Substitutions in a minibinder against a DUF2218 domain-containing protein

The target was a DUF2218 domain-containing protein from Alphaproteobacteria.

Target sequence: MSRTITHSTCSVPTAHASRYLQQLCKHWAHKFEVHFDAAQGRIAMPEDRVVSLTATPTTLEIALDAPEDATAHMRHIVDSHVARFAFREELVFNWTP

Starting binder sequence: QEFKTIEDLFDSSAEKMLELDGEVDPEMYDDNEGYQEAQRLVDRKLKEIRRLYRRSSKYSLRELKRILERIYRRFERELLRILREYERKKRR

Here is the predicted structure of the unmutated complex.
Amino acid sequence: MSRTITHSTCSVPTAHASRYLQQLCKHWAHKFEVHFDAAQGRIAMPEDRVVSLTATPTTLEIALDAPEDATAHMRHIVDSHVARFAFREELVFNWTP
Amino acid sequence: QEFKTIEDLFDSSAEKMLELDGEVDPEMYDDNEGYQEAQRLVDRKLKEIRRLYRRSSKYSLRELKRILERIYRRFERELLRILREYERKKRR
Repeated sequence: MSRTITHSTCSVPTAHASRYLQQLCKHWAHKFEVHFDAAQGRIAMPEDRVVSLTATPTTLEIALDAPEDATAHMRHIVDSHVARFAFREELVFNWTP
Repeated sequence: QEFKTIEDLFDSSAEKMLELDGEVDPEMYDDNEGYQEAQRLVDRKLKEIRRLYRRSSKYSLRELKRILERIYRRFERELLRILREYERKKRR
């Protein structure tokens, strides 16, 4: 029986979106299947979990596709790892839905 | 490293700490005490780096490199101590 895959998004205000995107993707490229450049990234994790990132000049846009029962945990994992690169500012993560 | 700015230095320091943590965090943290303690240590040390960054204008680049190296060395010692204690408990 396939699990229900939930899609959620997070828009993080920052002038350093490309930097954080590349830092996160480089960090996880050693563990997961990752493809990225300065503007877009995709991290494919086991158990149907995918983190997608897009950098604009003013935001880091994050999308998470994950089983419903793993979504809350994955949001926390993404938030904590992105925030660890953000020594220069306090990031605000607002996930929807 | 002739073109390193303060920003590059701090990015490099944060990345270095997360690489060491990643070597002992094989994928994602499970809900266990040893890895949770290691995660809290990482967060505390990155907060130290953030506080230094806010005061970075008070230091030369050379001074910042030395301070950040000291923070990393202490982080390394503390992380390894936590992991050794966790492994020792598992064997009991």

Every structure and binding outcome described here was computed rather than measured.

1. The binder bearing G22->K was predicted to underperform the starting sequence. In helix 1, the glycine had only grazed the target's K31, whereas the lysine lay against target H27. The binder shifted, losing hydrogen bonds from its D11 to target Q23 and its Q39 to target R84, which probably outweighed the new contact.

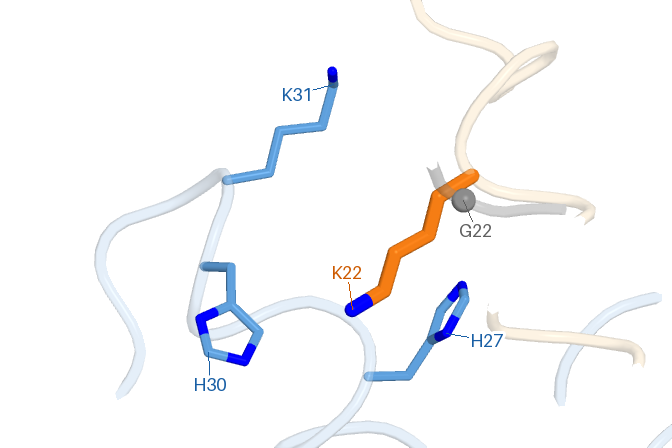
G22->K near target H27, H30 and K31, with the old side chain gray, the new one orange and target residues blue. Throughout, dashed lines are the polar contacts of just the one model drawn; some don't hold up in repeat predictions, and the text doesn't count them.

2. D11->Y was modelled as a large regression from the parent sequence, still the starting design. This helix 1 aspartate had formed salt bridges with target R19 and R88, hydrogen-bonded to Q23 and rested against R19 and F87. The mutant could not be placed reliably, suggesting that a bulky, neutral ring was a poor replacement for a charge shared between arginines.

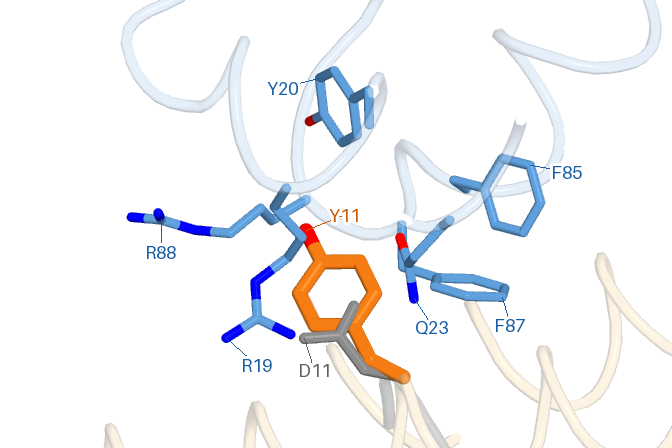
D11->Y with target R19, Q23, F87 and R88.

3. With R50->K, the modelled complex seemed more tightly bound. The helix 2 lysine kept the arginine's packing against target F87 and salt bridge to E90, and added a hydrogen bond to the backbone of target E89. Its compact charged tip may have fitted this loop better. K50 was carried forward in the parent sequence.

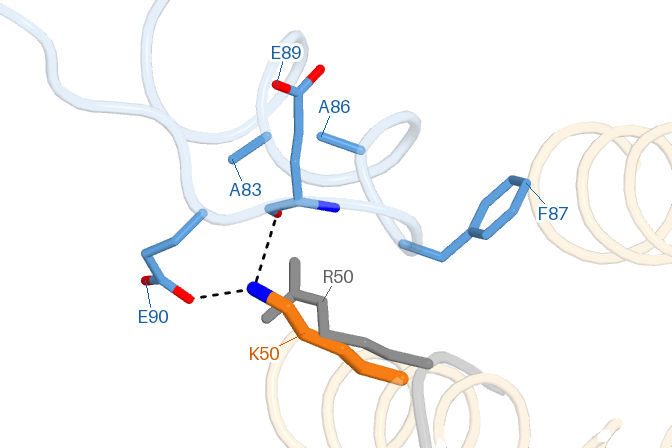
R50->K with target F87, E89 and E90.

4. Versus the parent sequence, D11->E was predicted to bind far worse. Where aspartate had engaged target R19, Q23, F87 and R88, glutamate gave no dependable binding mode. The charge was unchanged, so one extra methylene apparently put the carboxylate out of register with its partners.

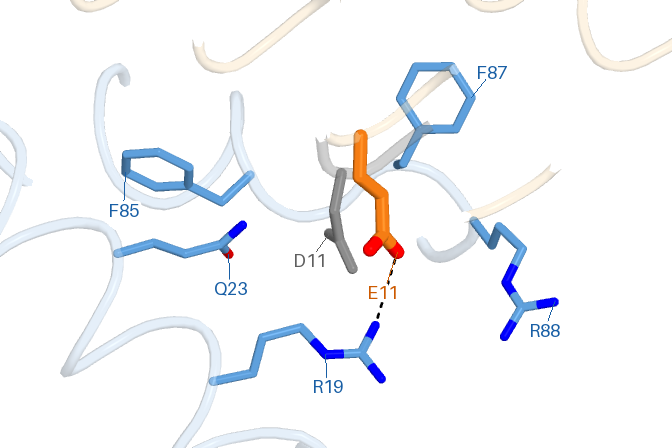
D11->E with target R19, Q23, F87 and R88.

5. After D11->N + E15->D, the complex was expected to form far less readily. No reliable arrangement emerged. Asparagine removed the charge facing target R19 and R88, while aspartate shortened a helix 1 side chain that had hydrogen-bonded to target Q23 and touched F85. Either substitution could have been responsible, although position 11 had already proved sensitive.

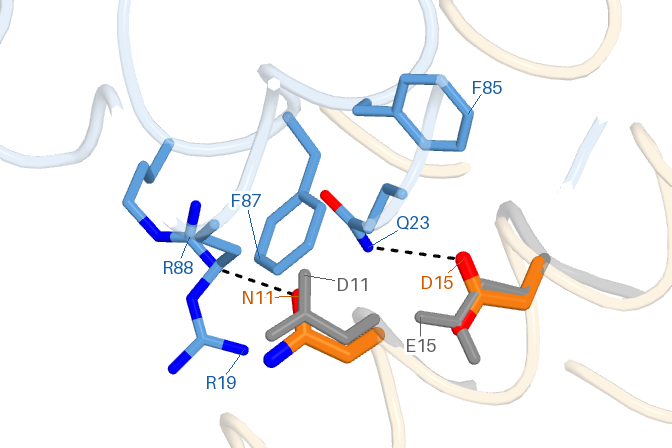
D11->N + E15->D with target R19, Q23, F85 and R88.

6. The mutant bearing E27->Q performed like the parent sequence in the prediction. This binder loop position made no lasting contact with the target as either residue, which probably explained why its charge mattered little. The substitution was not kept.

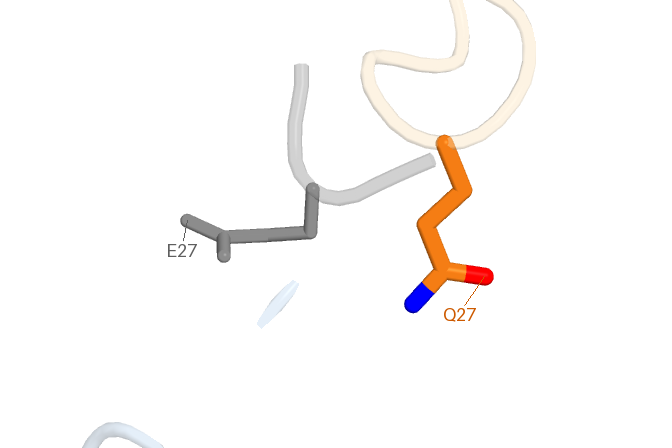
E27->Q, with the old binder laid onto the new pose and no target residue close enough to draw.

7. I49->W came out as a predicted regression from the parent sequence. Neither side chain at this helix 2 position held a steady contact with the target, yet the binder moved and its D43 lost a salt bridge to target R84. The large indole may have disturbed the interface indirectly, through the binder's own packing.

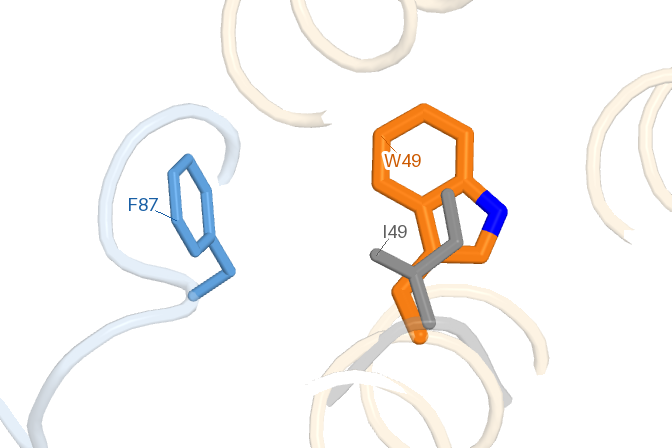
I49->W near target F87.

8. With L18->Y, the computed complex seemed more loosely bound. The helix 1 leucine had sat against target R84 and F85, and tyrosine also reached H27 and H81, hydrogen-bonding to the latter's backbone. Binder Q39 gained a hydrogen bond to target S80, but binder D11 lost its bond to target Q23, and binder D43 its salt bridge to target R84. Accommodating the rigid ring plausibly cost more than it returned.

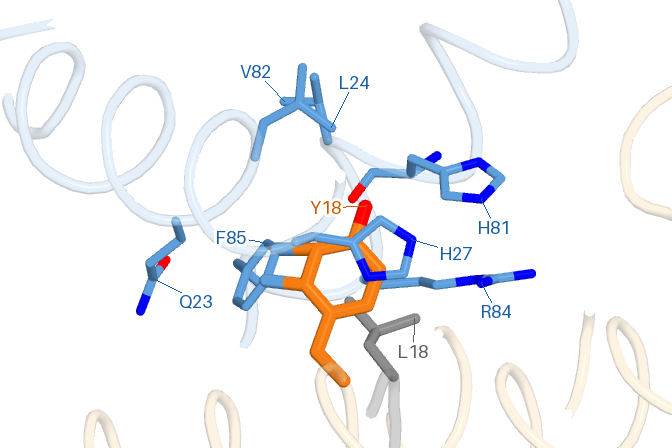
L18->Y with target H27, H81, R84 and F85.

9. Compared with the parent sequence, A14->V was predicted to bind better. Alanine in helix 1 had just brushed target R84, while valine settled against target F85. A slightly larger hydrophobic group probably filled spare room beside that ring. V14 joined K50 in the parent sequence.

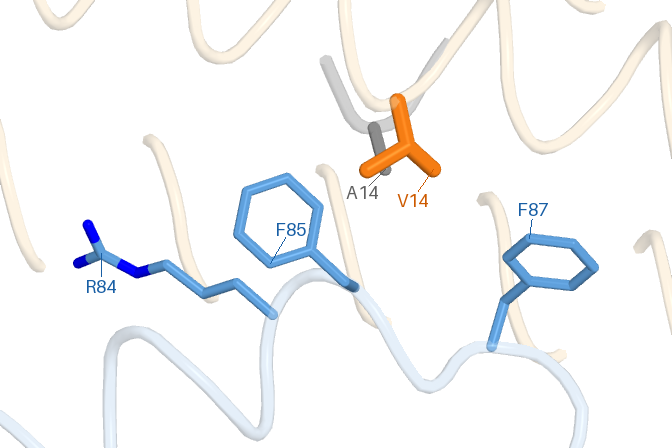
A14->V with target R84, F85 and F87.

10. After L46->K, the complex was expected to form less readily. Both residues leaned on target R84 from helix 2, so the contacts alone did not explain the result. Putting a positive charge beside an arginine, in place of a hydrophobic surface, was one possible penalty.

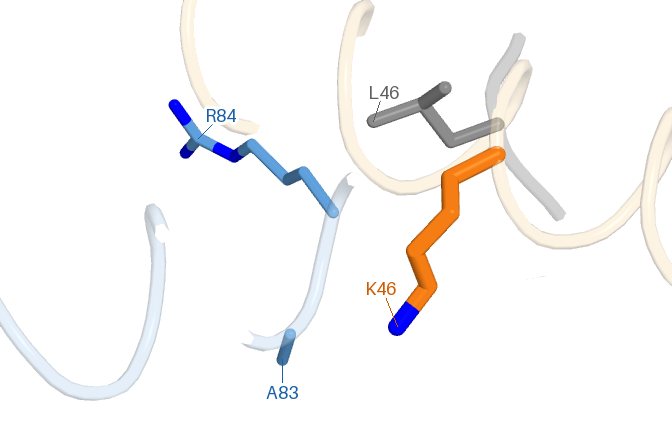
L46->K with target A83 and R84.

11. The binder bearing E15->S + Y53->V was predicted to underperform the parent sequence by a wide margin. Binder E15 had hydrogen-bonded to and packed against target Q23, and Y53 in helix 2 had covered target F87 and R88. The mutant had no trustworthy placement. Both shorter side chains may have fallen out of reach, but their effects could not be separated.

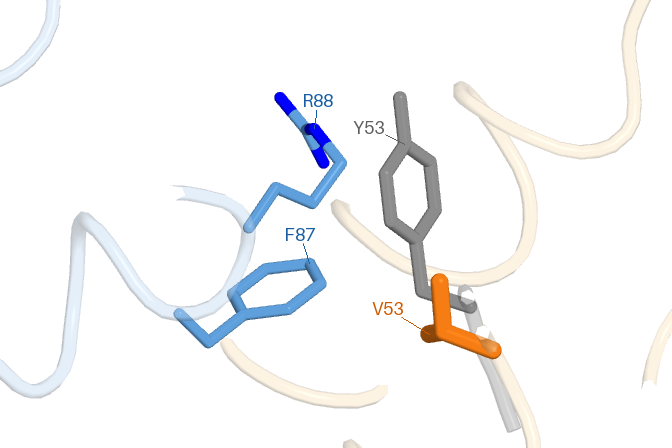
Y53->V with target F87 and R88.

12. F10->Y amounted to no predicted change from the parent sequence. The helix 1 ring still met target F87, although packing was lost between binder D11 and target R19, and between binder E15 and target Q23. The added hydroxyl appeared tolerable, but F10 stayed.

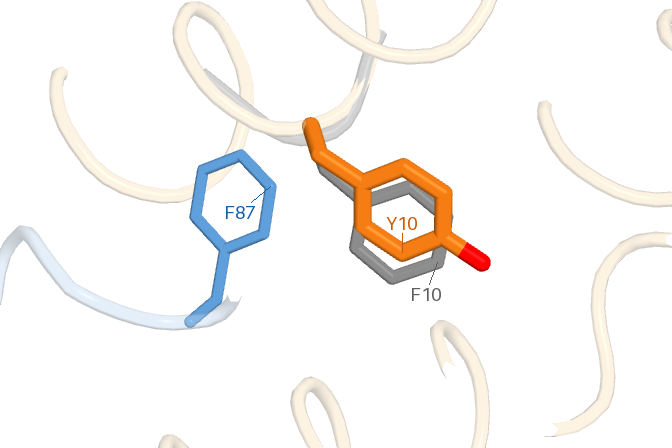
F10->Y with target F87.

13. With F10->W, the modelled complex seemed far more loosely bound. Tryptophan still touched target F87, as binder V14 now did too. However, binder D11 came off target F87, binder E15 stopped packing against target Q23, and binder K50 lost its hydrogen bond to the target's E89 backbone. Since tyrosine had been tolerated, the wider indole probably pushed neighbouring contacts out of place.

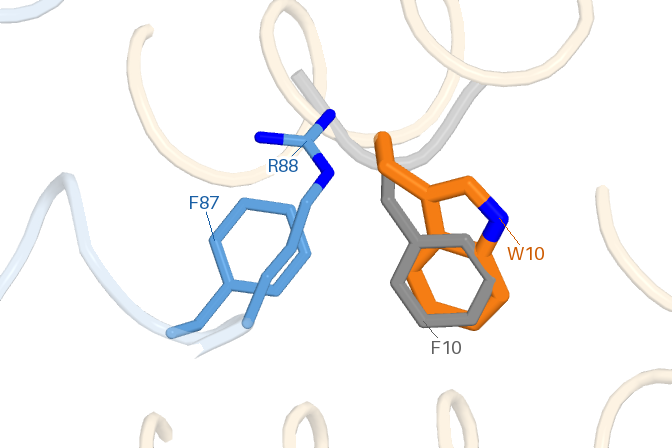
F10->W with target F87 and R88.

14. Versus the parent sequence, Y29->H + Q39->E was predicted to bind about equally well. Binder loop position 29 still had no stable target contact, while position 39 in helix 2 turned its hydrogen bond with target R84 into a salt bridge. Binder E7 gained a backbone hydrogen bond with target R88, binder M28 met target M45, and binder V14 moved from target F85 to F87. Binder D11 lost packing against target R19 and F87. Gains and losses may have cancelled, and neither substitution was kept.

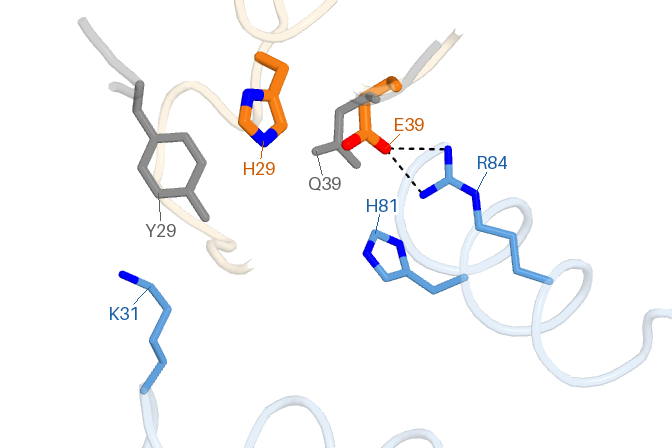
Y29->H + Q39->E with target K31, H81 and R84.

15. After E7->D, the complex was expected to form as readily as before. Either acid made a salt bridge from helix 1 to target R88, suggesting that length mattered much less here than at position 11. The parent sequence retained E7.

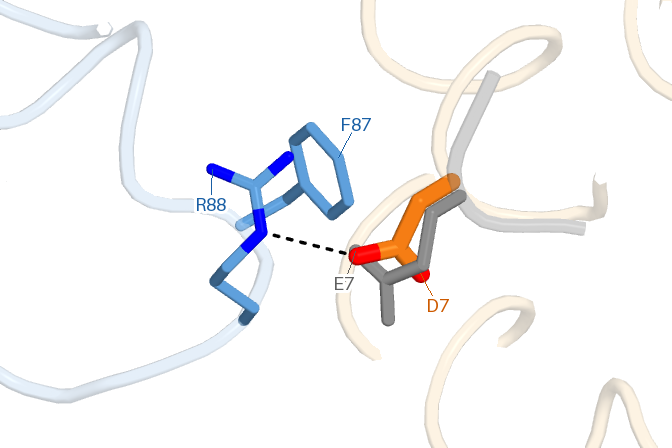
E7->D with target F87 and R88.

16. The mutant bearing V42->Y was predicted to perform like the parent sequence. Tyrosine preserved this helix 2 contact with target R84, but the binder shifted. Its V14 and E15 gained packing against target F87 and F85, respectively, while its D11 lost packing against target R19 and its D43 lost the salt bridge to R84. The exchange looked roughly even, and V42 stayed.

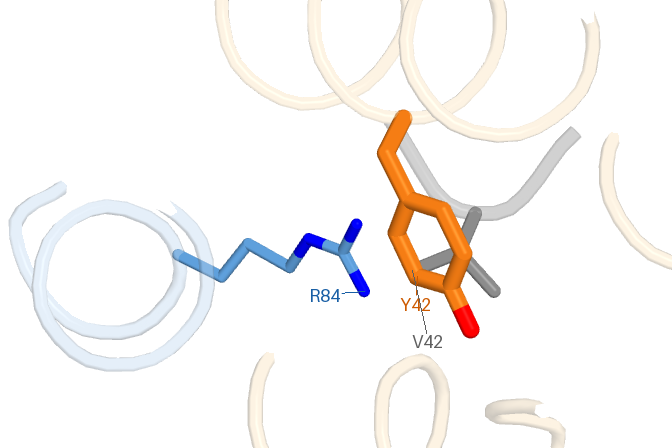
V42->Y with target R84.

17. L18->M + Y29->F was modelled as an improvement on the parent sequence. Methionine kept leucine's contacts with target R84 and F85, extended to H27 and H81, and made a backbone hydrogen bond with H27. Binder D11 lost some packing against target R19. Tyrosine at position 18 had reached the same residues at the expense of polar bonds elsewhere, so methionine's flexibility may have helped. Binder F29 made no persistent target contact, but neither substitution was tested alone. Both were carried forward.

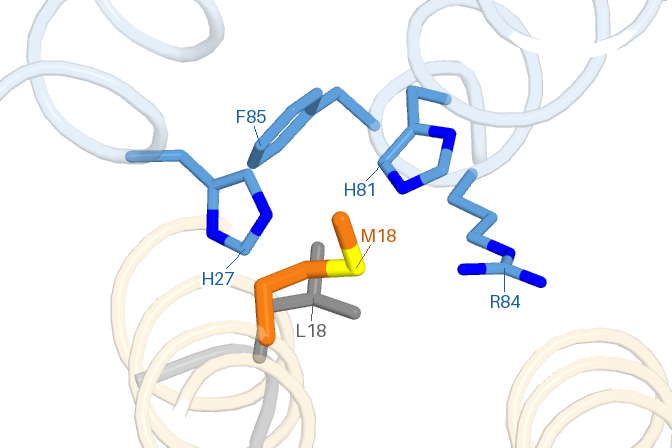
L18->M with target H27, H81, R84 and F85.

18. With Q39->E alone, the computed complex seemed just as tightly bound as that of the parent sequence. A salt bridge again replaced the hydrogen bond to target R84. That arginine already had an acidic partner in binder D43, so another may have added little. Q39 was retained.

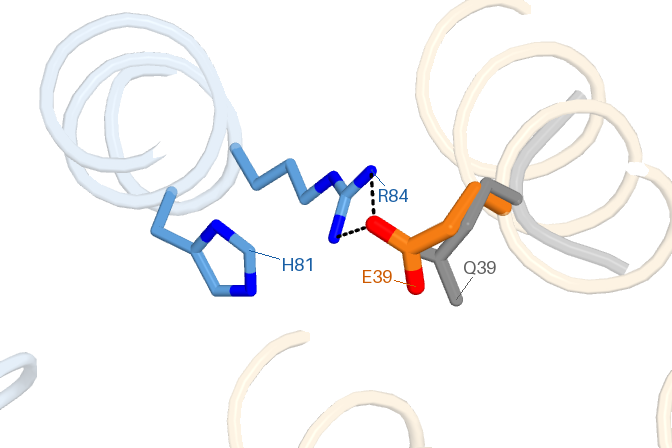
Q39->E with target H81 and R84.

The best design carried A14->V + L18->M + Y29->F + R50->K. It was predicted to bind far better than the start, with a confidently modelled interface.

Final binder sequence: QEFKTIEDLFDSSVEKMMELDGEVDPEMFDDNEGYQEAQRLVDRKLKEIKRLYRRSSKYSLRELKRILERIYRRFERELLRILREYERKKRR

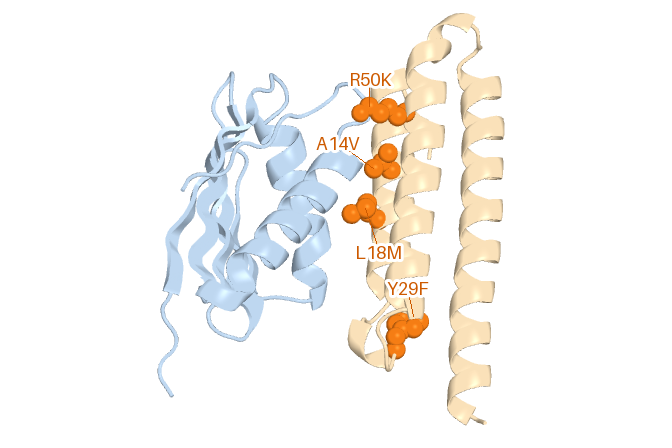
The final complex, with the target pale blue, the binder pale orange and side chains that differ from the start as orange spheres.

For this target, the predictions favored aspartate at binder position 11, facing target R19, Q23 and R88, where even glutamate fared badly. Nearby, binder position 7 accepted either acid, and E15 hydrogen-bonded to target Q23. Around target F87, the favored binder residues were phenylalanine or tyrosine at 10 and lysine at 50, which also reached target E89 and E90. Binder Y53 completed that patch, though it and E15 were only changed in double mutants.

On the target's helices, the predictions favored moderately sized hydrophobic groups: valine at binder position 14 against target F85, and methionine at 18, introduced alongside F29, spanning target H27, H81, R84 and F85. Target R84 was held by packing from binder V42 and L46, salt bridges from D21 and D43, and either glutamine or glutamate at 39. The changes to avoid were lysine at binder positions 22 or 46, tryptophan at 10 or 49, and tyrosine at 18. Extra contacts brought no predicted benefit when they displaced existing hydrogen bonds or salt bridges.